Side-chain replacements in an antibody Fv modelled against an ABM domain-containing protein

The starting design was an antibody Fv that sat against a strand, the loop leading into it and a neighbouring helical surface of its target, an ABM domain-containing protein from Actinomycetes. All structures and binding effects described here were computed with a model, and none was measured.

Target sequence: MAVVRTTRFQVDPEVVDEFLRRRAVMIDTLRQAFPGLVQARLARVDERTWVDTWLWESAEHVQAALGGAATIPAVPAAFELVSDAEAEQAEVVDAR

Starting design: VH: EVQLVQSGPELKKPGASVKVSCKASGYTITDYDMNWVRQAPGQGLEWMGWIKGIFGLPTYADDFKGRFVFSLDTSVSTAYLQISSLKAEDTAVYYCERRSKTSNWGQGTLVTVSS VL: DIQVTQSPSSLSASVGDRVTITCITSTDIGKLLNWYQQKPGKVPKLLISGASSLQPGVPSRFSGSGSGTDFTLTISSLQPEDVATYYCLQTYSRINTFGQGTKVEIK

Here is the predicted structure of the unmutated complex.
């Protein structure tokens, strides 16, 4: 079953451009290292608050990435600029 | 219901190490960040840093860079604080706290360092 | 790092008195300040988030106000169960900072 992982977090407005650059590198590197990431969509709620929605092919793909992604330098680099993260995961039951 | 249950009190000598555990239940530990807070006897609250639930990525306040190490073991839903080369001034209660819309605190772990 | 100066460090007041506690930050933090209560022998408890938003179950005699650098926690009518130490916390920076605490006692 495909799953959506949604993370709400804060980024200091002064470092947004750098965060976006680091996020792009992280996603590119994650896709090379871990199968199953279908889409990553970042949305802005306000000056500091963001919602990042990642569509995965399965919960097993998420688990594999959670278990191994921290060893990829681009991952810690992107998350260094993120604070107060809250995440949830949901099963996809309909998509059009 | 969210619960954070910490390991019991520790009595240590200067130069030793200690590892405090904070076992989480009622939520998925990778979904939230975990804060660590210190309170020396008779003193105020001191924010030590946090560890991101995703990938176990720590951030430390300046006074806690070096001898203090945050980690996660997601297989047992547990956060850890390790303090190496213990000093008398490390004597304190150490709290874990899940920061979210609602704040959830562990019961605290007293670490006593004395000769 | 953002410095937070909390005052007073302690106070004694009578039941029914209005109590005011202030926190001043070294830089503008918008409204990103929380207030915590720690009763004697207990773990800290979040009272107010975002400078002014009361947590569920917190009595309405507690209120928070301020933005920028100056913040106030007010207890409109002090009750015996409000004996505690109160702390503010700035959450604007990735490196958070507690105020020094204000010990509130009944005289």
């Amino acid at each position: 079953m495909a799953v959506v992982r949604t993370t709400r977090f804060q980024v200091d407005p002064e470092v947004v451009d750098e965060f976006l650059r680091r996020r792009a590198v992280m996603i590119d590197t994650l896709r090379q290292a871990f199968p199953g990431l279908v889409q990553a969509r970042l949305a802005r709620v306000d000056e500091r608050t963001w919602v990042d929605t990642w569509l995965w092919e399965s919960a097993e793909h998420v688990q594999a990435a959670l278990g191994g992604a921290a060893t990829i330098p681009a991952v810690p680099a992107a998350f260094e600029l993120v604070s107060d993260a809250e995440a949830e995961q949901a099963e996809v039951v309909d998509a059009r | 219901e969210v619960q954070l249950v910490q390991s019991g009190p520790e009595l240590k000598k200067p130069g030793a190490s200690v590892k405090v555990s904070c076992k989480a239940s009622g939520y998925t530990i990778t979904d939230y960040d975990m804060n660590w807070v210190r309170q020396a006897p008779g003193q105020g609250l001191e924010w030590m840093g946090w560890i991101k639930g995703i990938f176990g990525l720590p951030t430390y306040a300046d006074d806690f860079k070096g001898r203090f190490v945050f980690s996660l073991d997601t297989s047992v839903s547990t956060a850890y604080l390790q303090i190496s080369s213990l000093k008398a001034e490390d004597t304190a209660v150490y709290y874990c706290e899940r920061r979210s819309k609602t704040s959830n605190w562990g019961q605290g772990t007293l670490v006593t360092v004395s000769s | 790092d953002i410095q937070v100066t909390q005052s007073p460090s302690s106070l004694s007041a009578s039941v029914g008195d209005r109590v005011t506690i202030t926190c001043i930050t070294s830089t503008d933090i918008g409204k990103l300040l929380n207030w915590y209560q720690q009763k004697p022998g207990k773990v800290p408890k979040l009272l107010i988030s975002g400078a002014s938003s009361l947590q569920p179950g917190v009595p309405s005699r507690f209120s928070g106000s301020g933005s920028g650098t100056d913040f106030t926690l007010t207890i409109s009518s002090l009750q015996p169960e409000d004996v505690a130490t109160y702390y503010c916390l700035q959450t604007y920076s990735r490196i958070n900072t507690f105020g020094q605490g204000t010990k509130v006692e009944i005289k």

Numbering runs sequentially along each chain rather than following an antibody scheme. Binder residues are labelled heavy or light, and all others belong to the target.

Heavy CDR-H1 met the target's strand residues Arg5, Glu86 and Ala87 and the loop backbone at Asp84 and Ala85. CDR-H2 covered a hydrophobic helical patch that included Leu66, Val75 and Phe79, while CDR-H3 reached Asp84 and Glu86. The light chain lay against Arg48 and Glu80. Each mutant was made from the running best, initially this design, and compared with it.

For this binder, heavy D33G was predicted to hinder binding severely. Heavy Asp33, in CDR-H1, had hydrogen-bonded to the backbone of Asp84 and Ala85 and rested against Ala85. The mutant could not be placed with confidence. Glycine has no side chain to accept hydrogen bonds, so the replacement probably removed an anchor on the target loop.

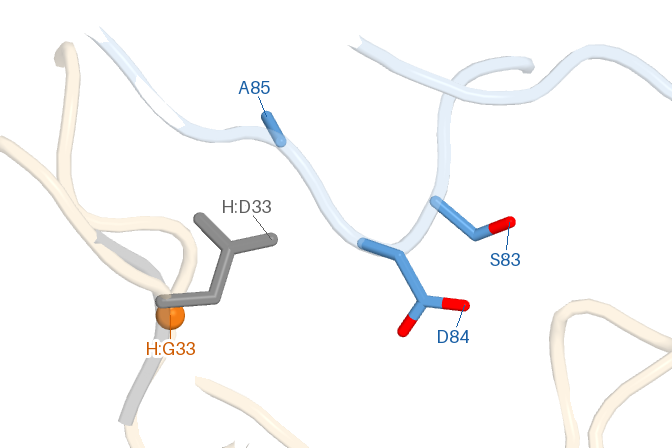
Heavy D33G beside target Ser83, Asp84 and Ala85, with the old side chain gray, the new one orange and target residues blue. These views use one predicted model apiece and draw its polar contacts as dashes; the text counts only contacts that most of the models share.

The heavy Y32V replacement was roughly neutral with respect to predicted affinity. Heavy Tyr32 had lain against Glu86, and valine did the same, suggesting that this contact needed neither the ring nor its hydroxyl. The starting design remained the running best.

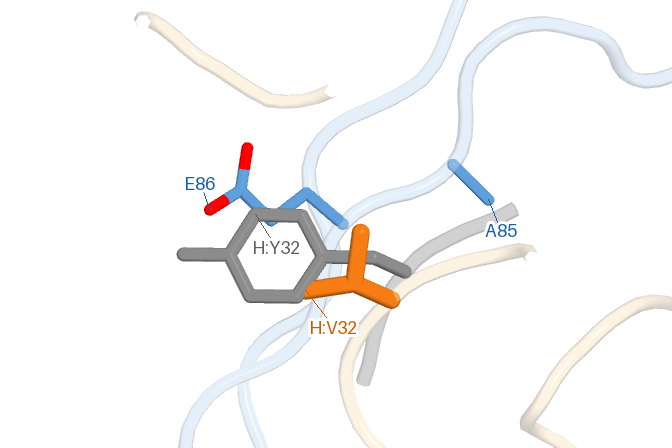
Heavy Y32V with target Ala85 and Glu86.

The modelled interaction between the target and the heavy Y32W mutant suffered greatly. The tyrosine's contact with Glu86 gave way to an uncertain binding arrangement. Since the smaller valine had been tolerated, the likeliest reading was that the site lacked room for an indole.

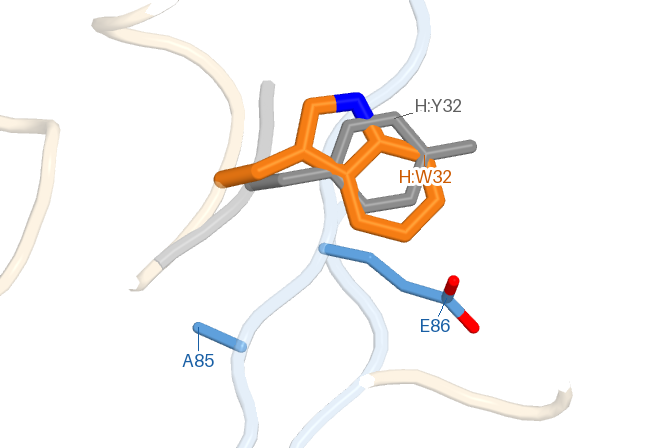
Heavy Y32W with target Ala85 and Glu86.

Predicted binding after heavy D31L was worse than that of the running best. Heavy Asp31 had formed a salt bridge with Arg5, as well as touching Ala87 and pairing with it backbone to backbone. No reliable pose emerged for the mutant. Leucine could in principle keep the backbone bond, but offered the arginine no polar partner.

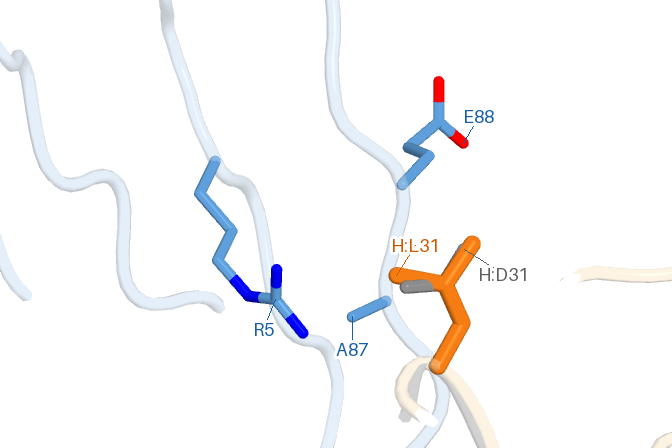
Heavy D31L with target Arg5, Ala87 and Glu88.

For heavy I54H with heavy F55K, the model expected binding to fall steeply. In CDR-H2, heavy Ile54 had touched Leu66 and Phe79, and heavy Phe55 had covered Leu66, Ala69, Ala70, Val75 and Phe79. The mutant's position was unresolved. Burying a lysine charge in this nonpolar patch would plausibly be costly, although the histidine's share could not be separated.

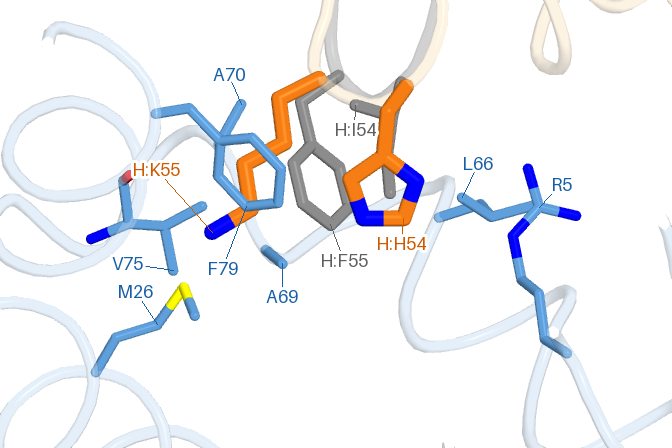
Heavy I54H and F55K, laid onto the earlier design's pose, with target residues including Leu66, Val75 and Phe79.

Together, heavy D33N and heavy K101D were predicted to hinder binding greatly. Heavy Asp33 had held the target loop, and the backbone of heavy Lys101 in CDR-H3 had hydrogen-bonded to Glu86. The model found no convincing complex. Asparagine may have been a weaker acceptor for the loop backbone, and the new aspartate may have repelled Glu86.

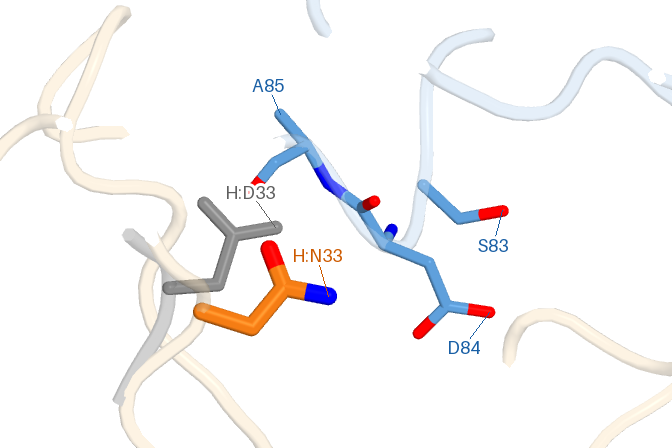
Heavy D33N, laid onto the earlier design's pose, with target Ser83, Asp84 and Ala85.

Pairing heavy Y32R with heavy F55G sharply reduced predicted affinity. The original residues had met Glu86 and the helical patch, respectively, whereas the mutant had no well-defined placement. Glycine would leave the patch uncovered, and the long arginine may have fitted poorly despite the nearby acid. Either could have caused the loss.

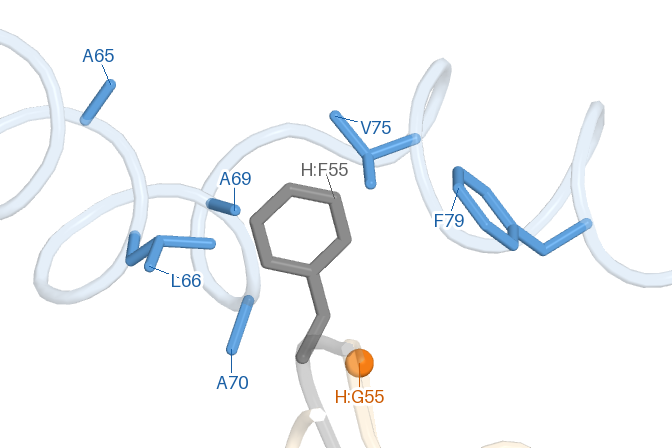
Heavy F55G with target Ala65, Leu66, Ala69, Ala70, Val75 and Phe79.

The computed interaction with the mutant carrying heavy F55L and heavy R99K suffered badly. Heavy Phe55 had spanned the helical patch, and heavy Arg99 in CDR-H3 had formed a salt bridge with Asp84. Both replacements were conservative, yet no dependable pose was obtained. Leucine may have covered too little of the patch, though a contribution from lysine could not be excluded.

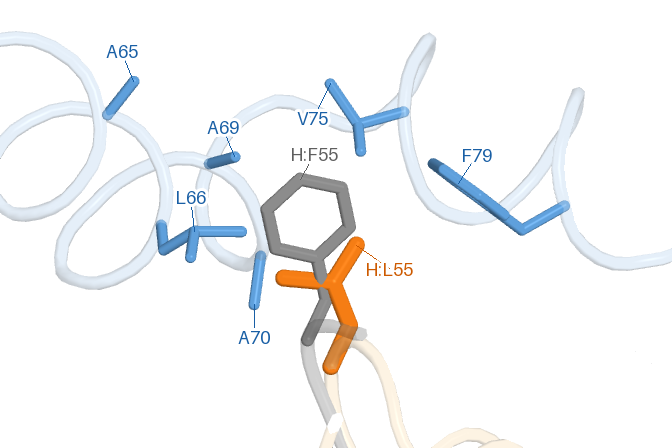
Heavy F55L with target Ala65, Leu66, Ala69, Ala70, Val75 and Phe79.

After heavy S100M, predicted binding was far worse than that of the running best. Heavy Ser100 had only grazed Glu86, and the mutant could not be positioned reliably. So slight a contact did not explain the loss; methionine perhaps crowded the interface or disturbed CDR-H3.

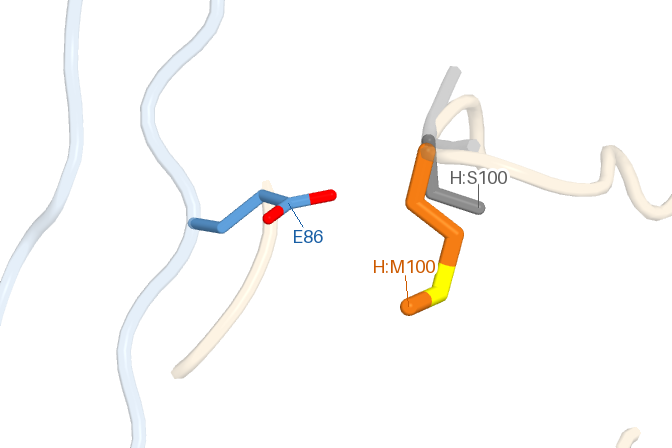
Heavy S100M with target Glu86.

For heavy I54V with light R94L, the model expected binding to fall. Heavy Ile54 had rested on Leu66 and Phe79, while light Arg94 in CDR-L3 had lain along Glu80 and hydrogen-bonded to its backbone. The new arrangement was uncertain. Leucine cannot donate a side-chain hydrogen bond, which may have mattered, but neither replacement was tested alone.

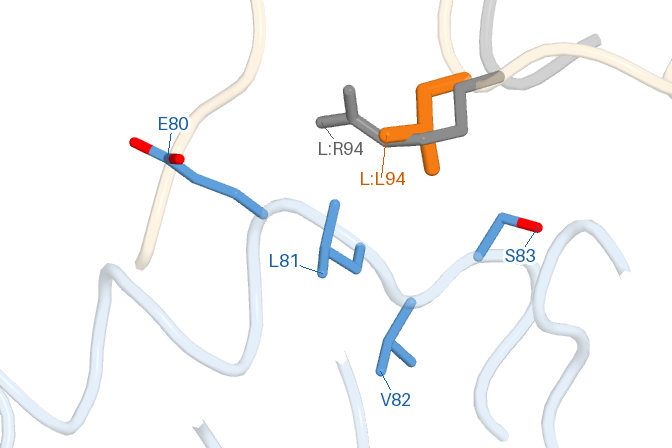
Light R94L with target Glu80, Leu81, Val82 and Ser83.

The combination of heavy K101M and light T91W was predicted to hinder binding. Heavy Lys101 had bonded to Glu86 through its backbone, and light Thr91 in CDR-L3 had merely brushed Arg48 and Asp84. With no trustworthy pose, the cause remained open. The pair removed a positive charge near an acidic stretch and put a bulky ring beside charged residues.

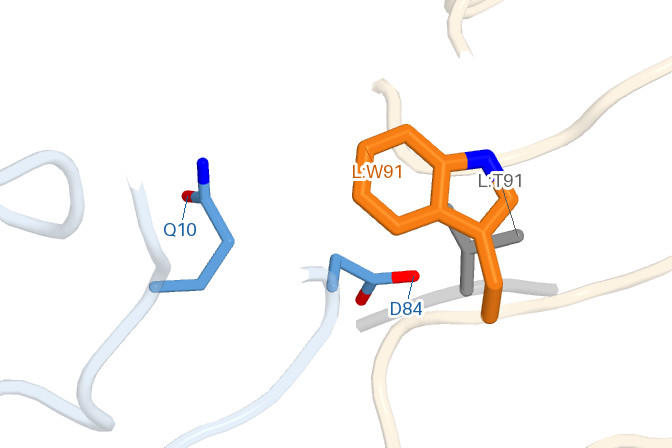
Light T91W with target Gln10 and Asp84.

The light T91R replacement enhanced predicted affinity. Where threonine had made only marginal contact, arginine formed a salt bridge with Asp84, although light Arg94 no longer packed against Glu80. Reach and complementary charge, rather than size alone, appeared to suit this position. The mutant became the running best.

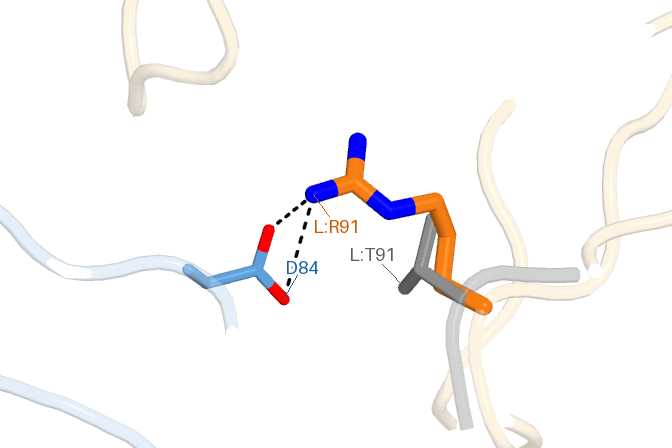
Light T91R with target Asp84.

The modelled interaction with the mutant combining heavy D33N and heavy K52M suffered severely. Heavy Asp33 had bound the backbone of Asp84 and Ala85, and heavy Lys52 in CDR-H2 had bonded to that of Phe79 and Val82 while leaning on Phe79. The model could not settle on a pose. Each mutant lacking heavy Asp33 had fared very poorly, which cast suspicion on D33N without clearing the methionine.

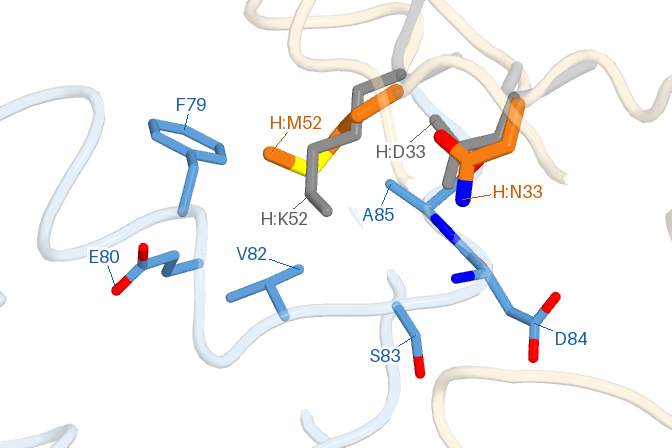
Heavy D33N and K52M, laid onto the earlier design's pose, with target Phe79, Val82, Asp84 and Ala85 among the residues drawn.

Predicted binding after heavy D31W with heavy W50H was far worse than that of the running best. Heavy Asp31 had engaged Arg5 and Ala87, and heavy Trp50 in CDR-H2 had lain against Ser83. The mutant's placement was doubtful. Like leucine, tryptophan offered Arg5 no side-chain oxygen, and the smaller histidine may also have loosened the packing at Ser83.

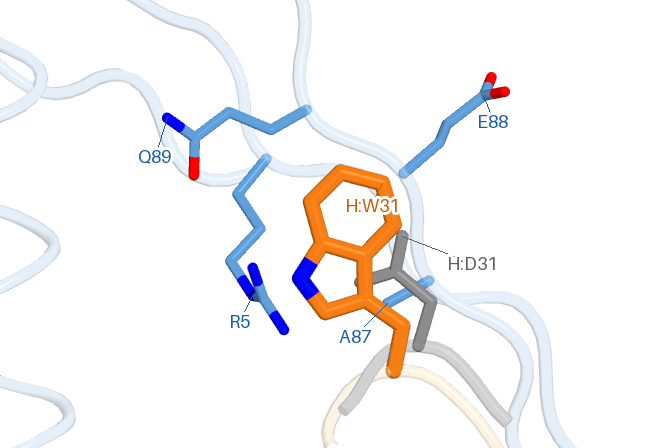
Heavy D31W with target Arg5, Ala87, Glu88 and Gln89.

For heavy D31N with light K31N, the model expected binding to rise. Heavy Asn31 exchanged the salt bridge with Arg5 for a hydrogen bond, kept the existing Ala87 contacts and added a hydrogen bond to the Ala87 backbone. An amide can both accept and donate, which may explain why it suited a site where hydrophobic residues had not. Light position 31, in CDR-L1, had no persistent target contact before or after, though an indirect effect remained possible. Heavy Lys101 came close to the like-charged Arg8, but the mutant became the running best, with both replacements retained.

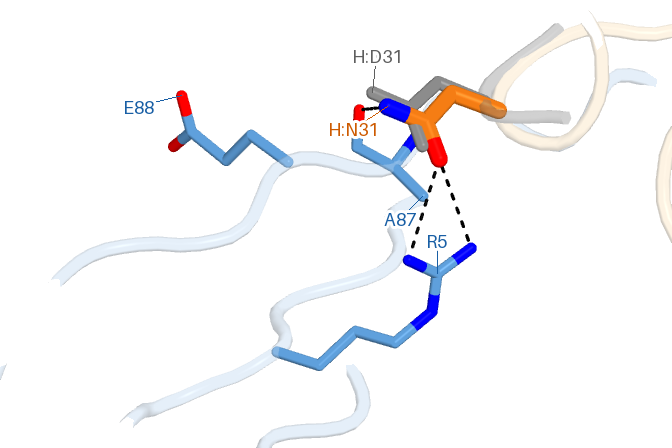
Heavy D31N with target Arg5, Ala87 and Glu88.

For this binder, heavy K52N with heavy R99N was predicted to help binding. Heavy Asn52 stayed against Phe79 without the lysine's bonds to the target backbone, and heavy Asn99 held Asp84 by a hydrogen bond instead of a salt bridge. Elsewhere, light Arg94 regained its packing on Glu80 and heavy Lys101 was no longer near Arg8, while heavy Ile54 lost Leu66 and heavy Phe55 lost Ala70. These contacts did not clearly explain the gain. With light Arg91 already paired to Asp84, shedding nearby positive charge may have helped. Both replacements passed into the running best.

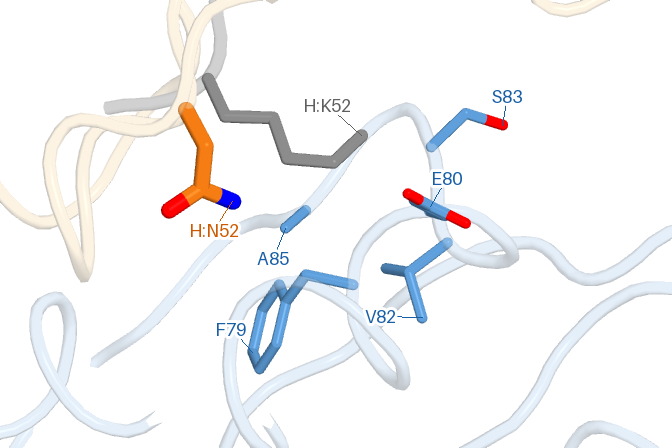
Heavy K52N with target Phe79, Glu80, Val82, Ser83 and Ala85.

The heavy I54S replacement enhanced predicted affinity. Isoleucine, which by then touched only Phe79, gave way to a serine that hydrogen-bonded to Arg5. The backbone of heavy Thr30 also recovered a hydrogen bond to Arg5, and light Arg94 gained one to the Phe79 backbone. A small hydroxyl apparently suited this border between the patch and the arginine; histidine and valine had been tried only alongside other changes. The replacement was kept.

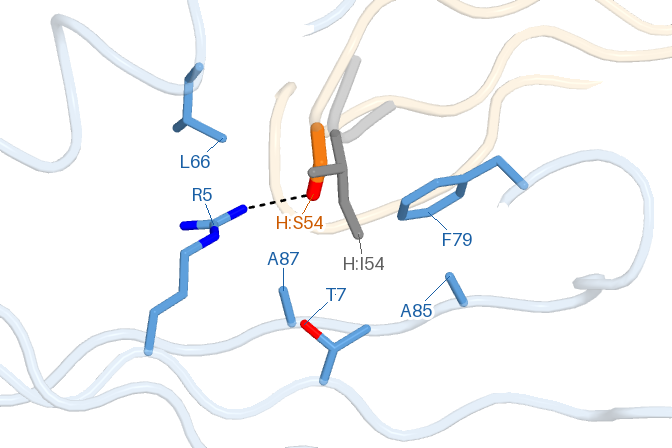
Heavy I54S with target Arg5, Thr7, Leu66, Phe79, Ala85 and Ala87.

This mutant was the best design overall, with a confidently modelled interface and far better predicted binding than the starting design. It carried heavy D31N, K52N, I54S and R99N, and light K31N and T91R.

Final design: VH: EVQLVQSGPELKKPGASVKVSCKASGYTITNYDMNWVRQAPGQGLEWMGWINGSFGLPTYADDFKGRFVFSLDTSVSTAYLQISSLKAEDTAVYYCERNSKTSNWGQGTLVTVSS VL: DIQVTQSPSSLSASVGDRVTITCITSTDIGNLLNWYQQKPGKVPKLLISGASSLQPGVPSRFSGSGSGTDFTLTISSLQPEDVATYYCLQRYSRINTFGQGTKVEIK

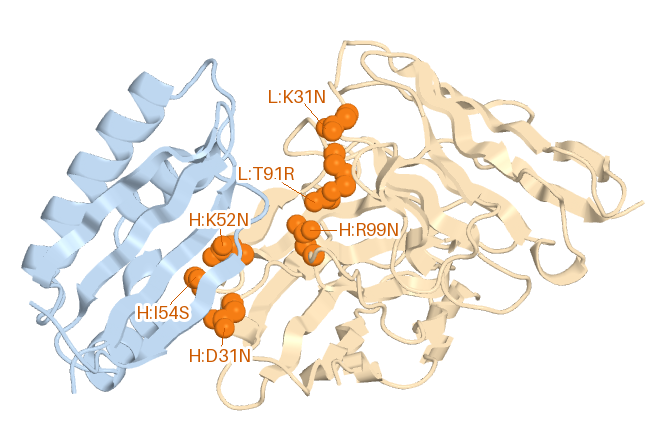
The whole final complex, with the target pale blue, the binder pale orange and side chains that differ from the start as orange spheres.

Taken together, the predictions favored small polar residues around the target's Arg5 and Ala87, namely asparagine at heavy 31 and serine at heavy 54. At the Asp84 and Ala85 loop they favored keeping aspartate at heavy 33 and placing arginine at light 91, with asparagines at heavy 52 and 99 supported only as a pair. The helical patch appeared to want the broad aromatic face of heavy Phe55, flanked by heavy Leu57, although the phenylalanine was never replaced alone. Heavy Trp50 on Ser83, light Leu32 and Tyr92 on Arg48, and light Arg94 along the backbone around Glu80 completed the interface, while heavy 32 accepted tyrosine or valine. The predictions argued against removing heavy Asp33, making heavy 31 hydrophobic or adding bulk at heavy 32 and 100, and, less certainly, against a smaller or charged residue at heavy 55.